Designing an antibody Fv against a RelE/ParE family toxin

The target is a bacterial toxin of the RelE/ParE family, from a type II toxin-antitoxin system. The site combines one face of a helix near the N-terminus with strand and loop residues toward the C-terminus.

Target sequence: MKIDAGPGKRLQKKLVQIDAAERLEDLRAPPGNHLEKLSGDRAGQYSIRINDQWRICFQWRASDAFEVEITDYH

Starting heavy and light variable domains: VH: EVQLQESGPGLVQPSQSLSITCTVSGFSLTKYAFHWVRQSPGKGLEWLGVISDAGGTLYNAAFISRLSISKDNSKSQVFFKMNSLQTNDTAIYFCVRSESLLIGKFYWGQGTLVTVSA VL: DVLMTQTPLSLPVSLGDQASISCRSSQTVYFKKVKSALEWYLQKPGQSPKLLIYKATNRESGVPDRFSGSGSGTDFTLKISRVEAADLGVYYCFQSLFFPKTFGGGTKLEIK

Computed backbone of the complex, before any changes:
Amino acid sequence: MKIDAGPGKRLQKKLVQIDAAERLEDLRAPPGNHLEKLSGDRAGQYSIRINDQWRICFQWRASDAFEVEITDYH
Amino acid sequence: EVQLQESGPGLVQPSQSLSITCTVSGFSLTKYAFHWVRQSPGKGLEWLGVISDAGGTLYNAAFISRLSISKDNSKSQVFFKMNSLQTNDTAIYFCVRSESLLIGKFYWGQGTLVTVSA
Amino acid sequence: DVLMTQTPLSLPVSLGDQASISCRSSQTVYFKKVKSALEWYLQKPGQSPKLLIYKATNRESGVPDRFSGSGSGTDFTLKISRVEAADLGVYYCFQSLFFPKTFGGGTKLEIK
Repeated sequence: MKIDAGPGKRLQKKLVQIDAAERLEDLRAPPGNHLEKLSGDRAGQYSIRINDQWRICFQWRASDAFEVEITDYH
Repeated sequence: EVQLQESGPGLVQPSQSLSITCTVSGFSLTKYAFHWVRQSPGKGLEWLGVISDAGGTLYNAAFISRLSISKDNSKSQVFFKMNSLQTNDTAIYFCVRSESLLIGKFYWGQGTLVTVSA
Repeated sequence: DVLMTQTPLSLPVSLGDQASISCRSSQTVYFKKVKSALEWYLQKPGQSPKLLIYKATNRESGVPDRFSGSGSGTDFTLKISRVEAADLGVYYCFQSLFFPKTFGGGTKLEIK
């Protein structure tokens, strides 16, 4: 299992993508984001992938992201 | 009401392992992330790693080869283990709570002093 | 790692003075939708750090309004408009956005 050990350039790249998105569908590109609507405990949230272990979760309202956080793939 | 209490050995000899238990009261472990931070005169405050509410771990690369964080939700305990201690590992070790891995807003335990000396 | 540089290291004051503490990060700790992940903590003698300011400018509940945070990007400031005895101790800035999370080296606020 790979763990990001550096200053988080992959995290920074994904945060830039979230900042730039005007519509939720903008986050389907690049395909490596694996944009996903979450269920269960995180119903109402979406995620994009950082790596095999970690993802960014957020709520999407109107044209903007809210409650941005990092969580693991459990 | 909400408390994080670290319990450690106080004194450790060089090359030995350090184990610290953080006992949590006033809230459920399953809603928060728990970090370990240490404070030493030479290096100040150092973030060591975190265990998420779901149990995933992320470590500071400088410590990843010798550090392990785990928890037992049913006992309301978070565990810290670090191998191969040397004298420069002498520090106060803190158990720290956050609501998010990305945002701090840390709530700190009292800390426990660990001295590494022959 | 993101380096957090605090100045000054020591700040002697008289009670009632204004105090100003600077923190600079080696890369931006700000994103539009995350905002600044920059925090200020006070560690009083013999105590654990306590949160004062989060997201660069927001006071934590119970923190007096004589504390104010400002700045964005890489340059951040904590100001105390009228220092009281309860404000003495070491102030740390902290970035939580990138891993490893990192602290500034501290600024000791003390009576001259």

The helix presents Gln12, Leu15, Val16 and Asp19, while the rest of the site mixes hydrophobic Trp54, Val68 and Ile70 with acidic Asp64, Glu69 and Asp72. Binder residues are always marked heavy or light, and unmarked ones belong to the target. Numbering runs sequentially along each chain, not by an antibody scheme. Nothing here is measured: the structures and effects on binding are a prediction model's guesses, presumably sensible ones. Each variant is compared with the baseline, the best design so far.

The first variant has tyrosine in place of light Phe98, a CDR-L3 residue lying against Gln12. It ranks about the same as the starting design. The ring still rests on Gln12, and the added hydroxyl apparently finds nothing useful to do.

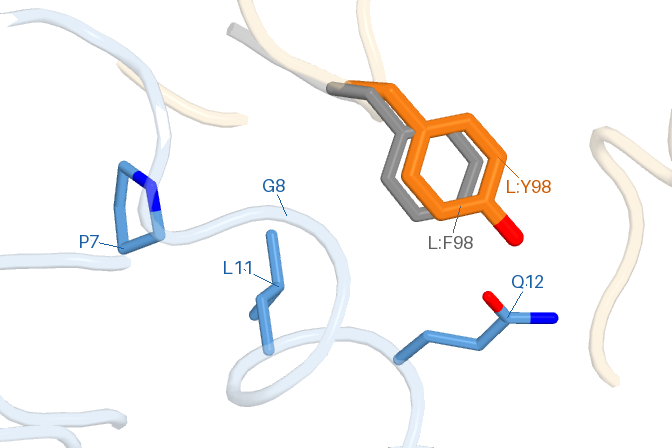
Tyrosine (orange) in place of light Phe98 (gray), with target Pro7, Gly8, Leu11 and Gln12 in blue. In every panel, a dashed line is a polar contact in that particular model; the description keeps to bonds found in a majority of the models.

In CDR-H3, tyrosine goes in place of heavy Glu99, which has no consistent contact with the target. The ranking hardly moves. The tyrosine finds no lasting partner either, though heavy Ile64 in the framework picks up a backbone hydrogen bond to Lys2.

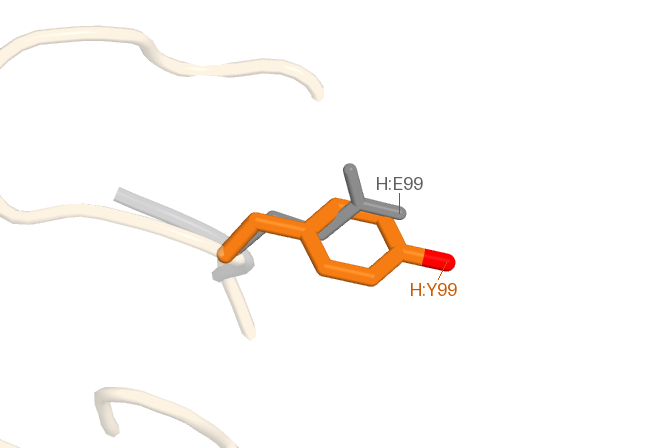
Tyrosine in place of heavy Glu99, with no target residue near enough to draw.

Next door, lysine is tried in place of heavy Ser100, which only grazes Glu69. This variant ranks level with the baseline. The lysine lies against Glu69, heavy Leu101 and heavy Leu102 gain backbone hydrogen bonds to that glutamate, and heavy Leu58 reaches Pro7. The contacts do not explain why these additions bring no benefit.

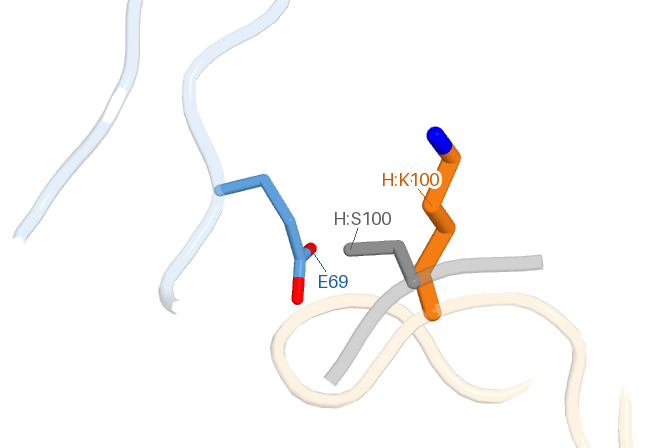
Lysine in place of heavy Ser100, beside target Glu69.

Three changes then come together: tyrosine in place of heavy Leu58, isoleucine in place of heavy Leu102, and tyrosine in place of light Phe98. The first leucine, in CDR-H2, touches Ile3 and Trp54, the second covers Val68, Glu69 and Ile70, and the phenylalanine meets Gln12. The result is essentially a tie. Heavy Tyr58 keeps only Ile3, heavy Ile102 preserves the strand contacts, and light Tyr98 just brushes Gly8 and Gln12. New hydrogen bonds from heavy Ser100 and heavy Leu101 to Glu69 may offset the lost packing.

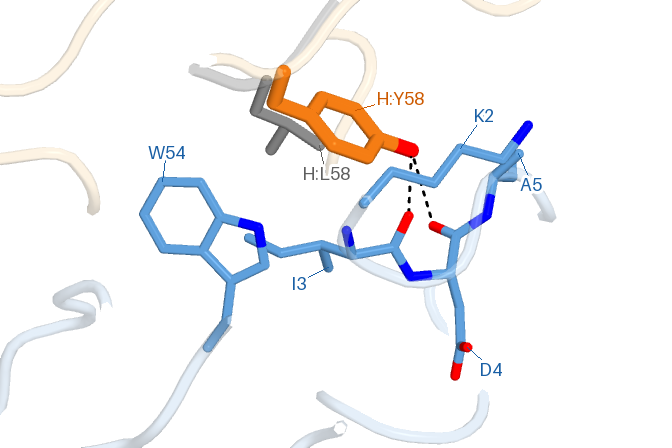
Tyrosine in place of heavy Leu58, with target Lys2 through Ala5 and Trp54.

Another variant has glutamine in place of heavy Glu99, removing a charge that has no steady target partner. Its rank is much the same. Glutamine also stays out of contact, so this position seems to matter little to the interface.

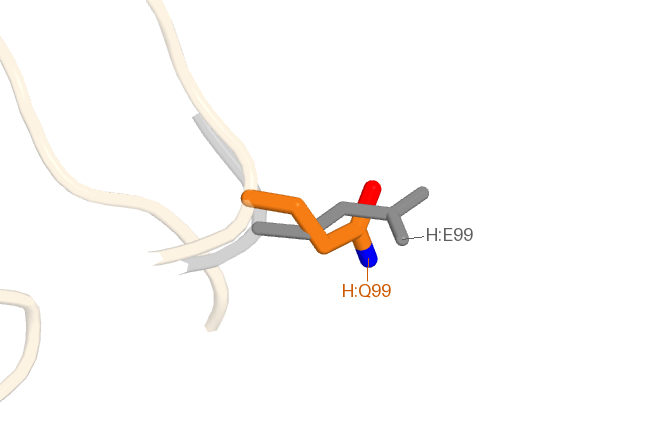
Glutamine in place of heavy Glu99, with the target too distant to appear.

Glutamate in place of heavy Gly56 is paired with tyrosine in place of light Phe99. The glycine makes a backbone hydrogen bond to Asp72, and the phenylalanine sits against Ile70. The pair ranks worse. No reliable arrangement of the complex emerges, so there are no new contacts to read. A carboxylate near Asp72 could be repelled, or a hydroxyl could be awkward beside Ile70, but the two effects cannot be separated.

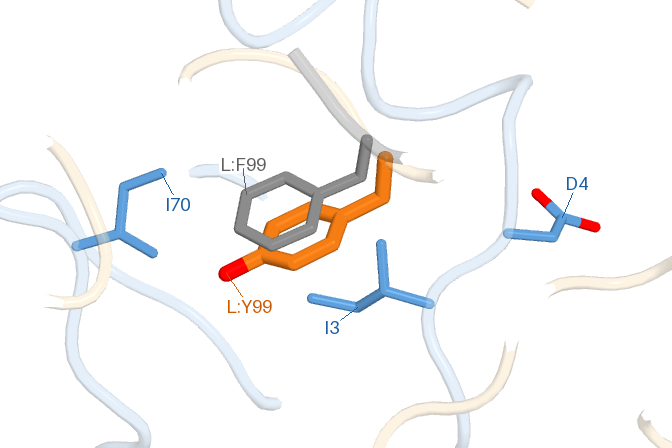
Tyrosine in place of light Phe99, with target Ile3, Asp4 and Ile70.

The next variant puts asparagine in place of heavy Leu101, which contacts Trp54 and Ile70, and leucine in place of light Phe31, which lies across Leu15, Val16 and Asp19 from CDR-L1. It ranks worse than the baseline, and its placement on the toxin is uncertain. Setting a polar amide against a hydrophobic patch is a plausible cost, although neither change is tested alone.

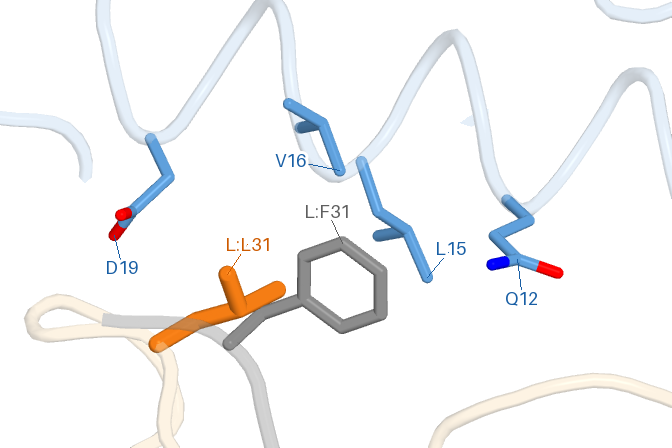
Leucine in place of light Phe31, with target Gln12, Leu15, Val16 and Asp19.

Back in CDR-L3, tyrosine goes in place of light Leu97, whose partner is Leu15. This makes no real difference to the ranking. The larger ring touches the same leucine and recruits nothing more.

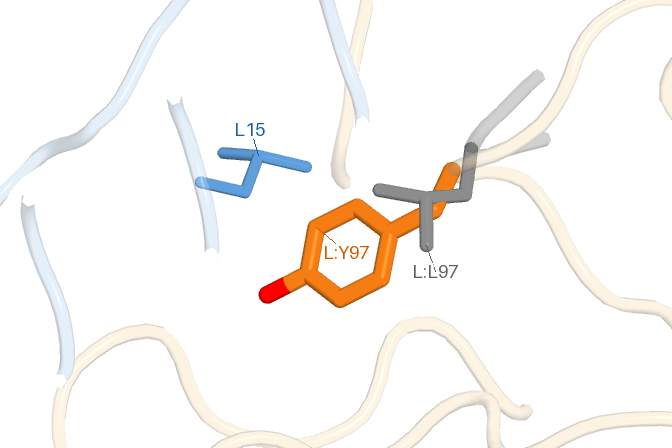
Tyrosine in place of light Leu97, beside target Leu15.

Methionines are then tried in place of light Phe98 and light Phe99, which touch Gln12 and Ile70 respectively. The variant ranks alongside the baseline. Light Met98 stays on Gln12, light Met99 trades Ile70 for Gly8, and heavy Leu58 gains Pro7. It appears that flexible nonpolar side chains can stand in for these rings.

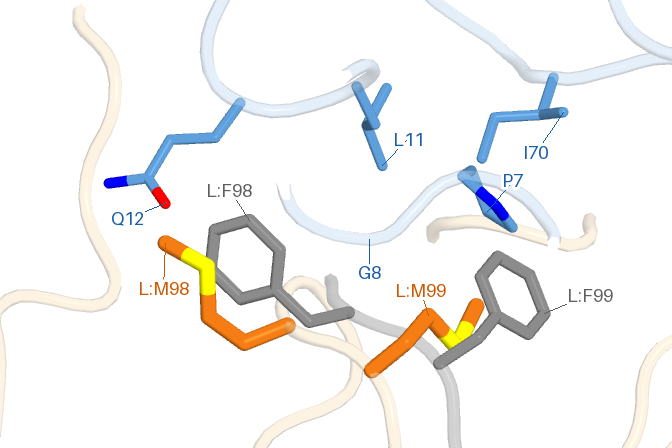
Methionines in place of light Phe98 and light Phe99, with target Pro7, Gly8, Leu11, Gln12 and Ile70.

Isoleucine in place of light Leu97 alters the branching of the side chain facing Leu15. The rank holds roughly steady. That contact survives, while heavy Leu58 picks up Pro7 and light Phe31 loses Val16. Since leucine, tyrosine and isoleucine fare alike, the fit here is probably loose.

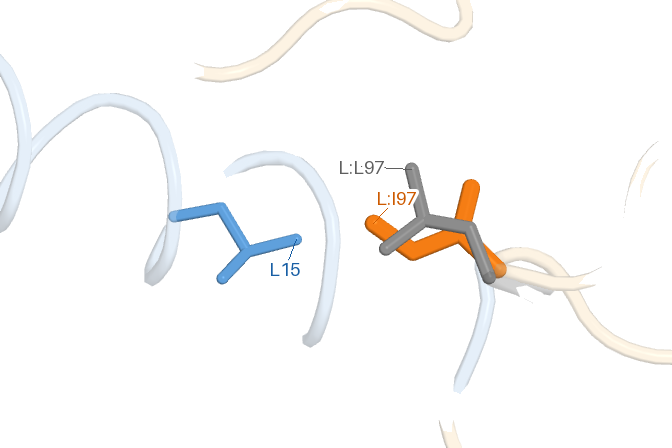
Isoleucine in place of light Leu97, beside target Leu15.

In CDR-H2, glycine in place of heavy Ser52 accompanies lysine in place of heavy Leu58. The serine hydrogen bonds to Asp72, and the leucine rests on Ile3 and Trp54. This combination ranks worse, and the model cannot place it with confidence. A charge on that hydrophobic surface may be costly, though a share for the missing hydroxyl cannot be excluded.

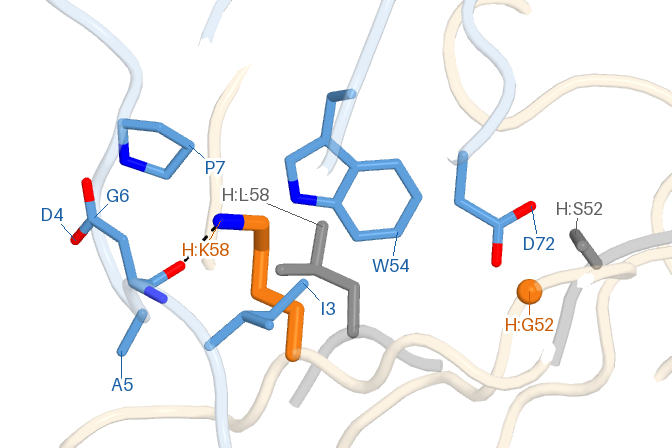
Lysine in place of heavy Leu58 and glycine in place of heavy Ser52, with target Ile3 through Pro7, Trp54 and Asp72.

Lysine in place of heavy Leu58 appears again, now with glutamate in place of light Phe31. The leucine covers Ile3 and Trp54, and the phenylalanine covers Leu15, Val16 and Asp19. The variant ranks far worse, with no dependable bound geometry. Both hydrophobic contacts now carry a charge, and the glutamate would sit near Asp19, which may account for the size of the drop.

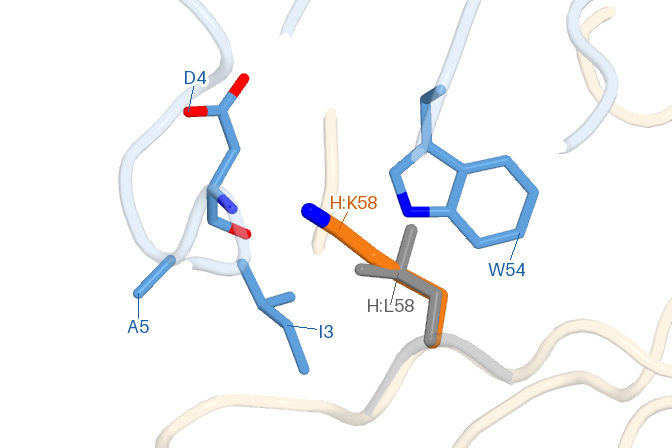
Lysine in place of heavy Leu58, overlaid on the earlier design's pose, with target Ile3, Asp4, Ala5 and Trp54.

A single change puts isoleucine in place of heavy Leu58, at the same contact with Ile3 and Trp54. It ranks better and becomes the baseline. The isoleucine keeps Trp54 and exchanges Ile3 for Pro7. Size and hydrophobicity are unchanged, so branching nearer the backbone probably suits this surface. Reaching Pro7 is unlikely to be the whole reason, since leucine does so in earlier variants without improving the rank.

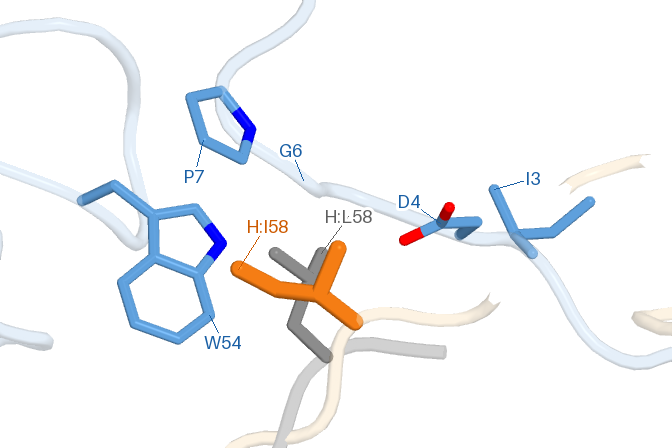
Isoleucine in place of heavy Leu58, with target Ile3, Asp4, Gly6, Pro7 and Trp54.

On this baseline come tyrosine in place of heavy Asp53, leucine in place of heavy Gly55, and histidine in place of light Lys33. The aspartate sits near the similarly charged Asp72, which the glycine scarcely touches. The lysine lies against Ile18, Asp19, Asp64 and Ala65, with hydrogen bonds involving the backbone to Asp19, Ala21 and Ser63. The set ranks better, and all three changes are carried forward.

Heavy Tyr53 hydrogen bonds to Glu69, while heavy Leu55 remains marginal at Asp72. Light His33 keeps the lysine's packing, adds Val68, and now hydrogen bonds to Asp64 and the backbone of Ala65. Nearby, light Phe31 reaches Gln12, and light Lys32 meets Asp19 and forms a salt bridge with Asp64. Relief of repulsion at Asp72 and a better seated CDR-L1 are both reasonable explanations, but no one change can claim the gain.

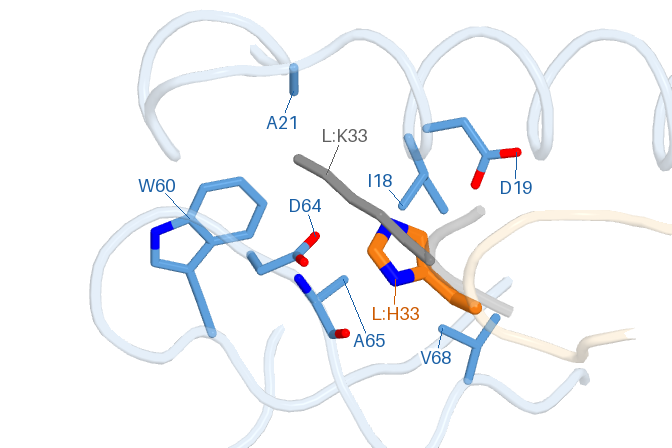
Histidine in place of light Lys33, with target Ile18, Asp19, Ala21, Trp60, Asp64, Ala65 and Val68.

Glycine in place of heavy Ser52 is now combined with leucine in place of light Phe31. In this baseline the serine touches Trp54 and hydrogen bonds to Asp72, and the phenylalanine spans Gln12, Leu15, Val16 and Asp19. The variant ranks better, and both changes stay. Light Leu31 holds all those partners except Gln12, and heavy Gly52 only skims Trp54 and Asp72. Heavy Tyr53 settles against Thr71, and both it and heavy Ala54 gain backbone hydrogen bonds to Asp72. In exchange, heavy Tyr53 and heavy Ser100 lose their bonds to Glu69, and heavy Ile58 leaves Pro7.

Glycine may let the loop close its backbone around Asp72. Each change also occurs in an earlier variant that ranks worse, which suggests that the partner changes there, or the different baseline, make the difference.

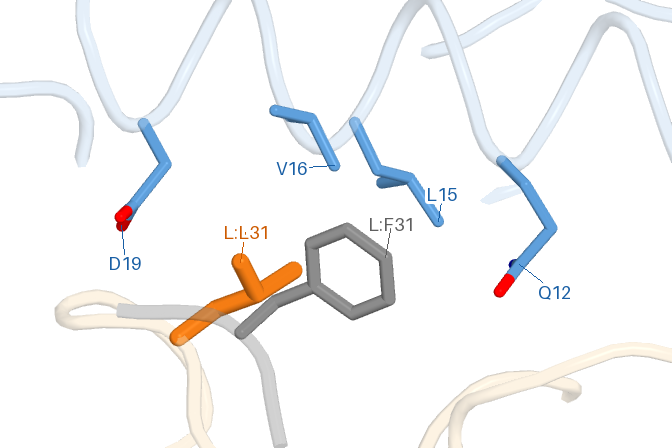
Leucine in place of light Phe31, facing target Gln12, Leu15, Val16 and Asp19.

This variant is the best overall. It ranks far better than the start, and its predicted interface is of moderate confidence. It carries heavy Gly52, heavy Tyr53, heavy Leu55, heavy Ile58, light Leu31 and light His33.

Final sequence: VH: EVQLQESGPGLVQPSQSLSITCTVSGFSLTKYAFHWVRQSPGKGLEWLGVIGYALGTIYNAAFISRLSISKDNSKSQVFFKMNSLQTNDTAIYFCVRSESLLIGKFYWGQGTLVTVSA VL: DVLMTQTPLSLPVSLGDQASISCRSSQTVYLKHVKSALEWYLQKPGQSPKLLIYKATNRESGVPDRFSGSGSGTDFTLKISRVEAADLGVYYCFQSLFFPKTFGGGTKLEIK

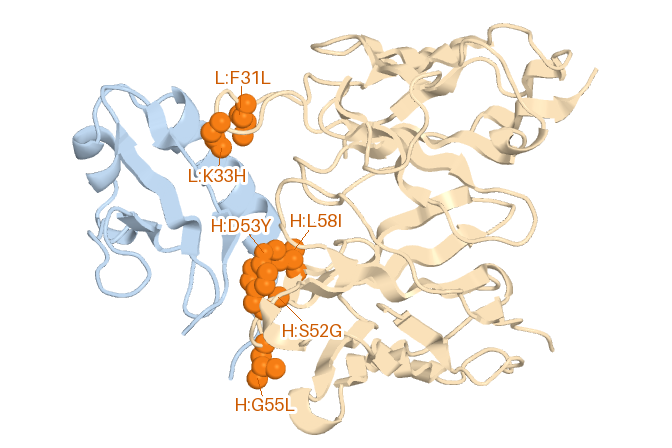
The whole final complex, with the target pale blue, the binder pale orange and side chains that differ from the start as orange spheres.

Against this toxin, the predictions favor nonpolar side chains on the hydrophobic patches, with hydrogen bond donors facing the aspartates. Heavy Ile58 covers Leu11 and Trp54, heavy Leu101 covers Trp54 and Ile70, and heavy Leu102 bridges Leu15, Val68 and Ile70. Light Leu31 supplies a nonpolar surface for Leu15 and Val16. Asp72 is held by backbone hydrogen bonds from heavy positions 53 to 56, in a loop favored with glycine at heavy 52 and uncharged tyrosine at heavy 53. Light Lys32 and light His33 hydrogen bond to Asp19, and the lysine also pairs with Asp64. Heavy 99 and light 97 and 98 appear tolerant, and methionine can serve at light 99.

The predictions disfavor variants with charge at heavy 58 or light 31, a polar side chain at heavy 101, or glutamate at heavy 56 together with tyrosine at light 99. Each of those warnings rests on paired changes, but they point toward keeping the hydrophobic contacts nonpolar and keeping acidic side chains away from Asp19 and Asp72.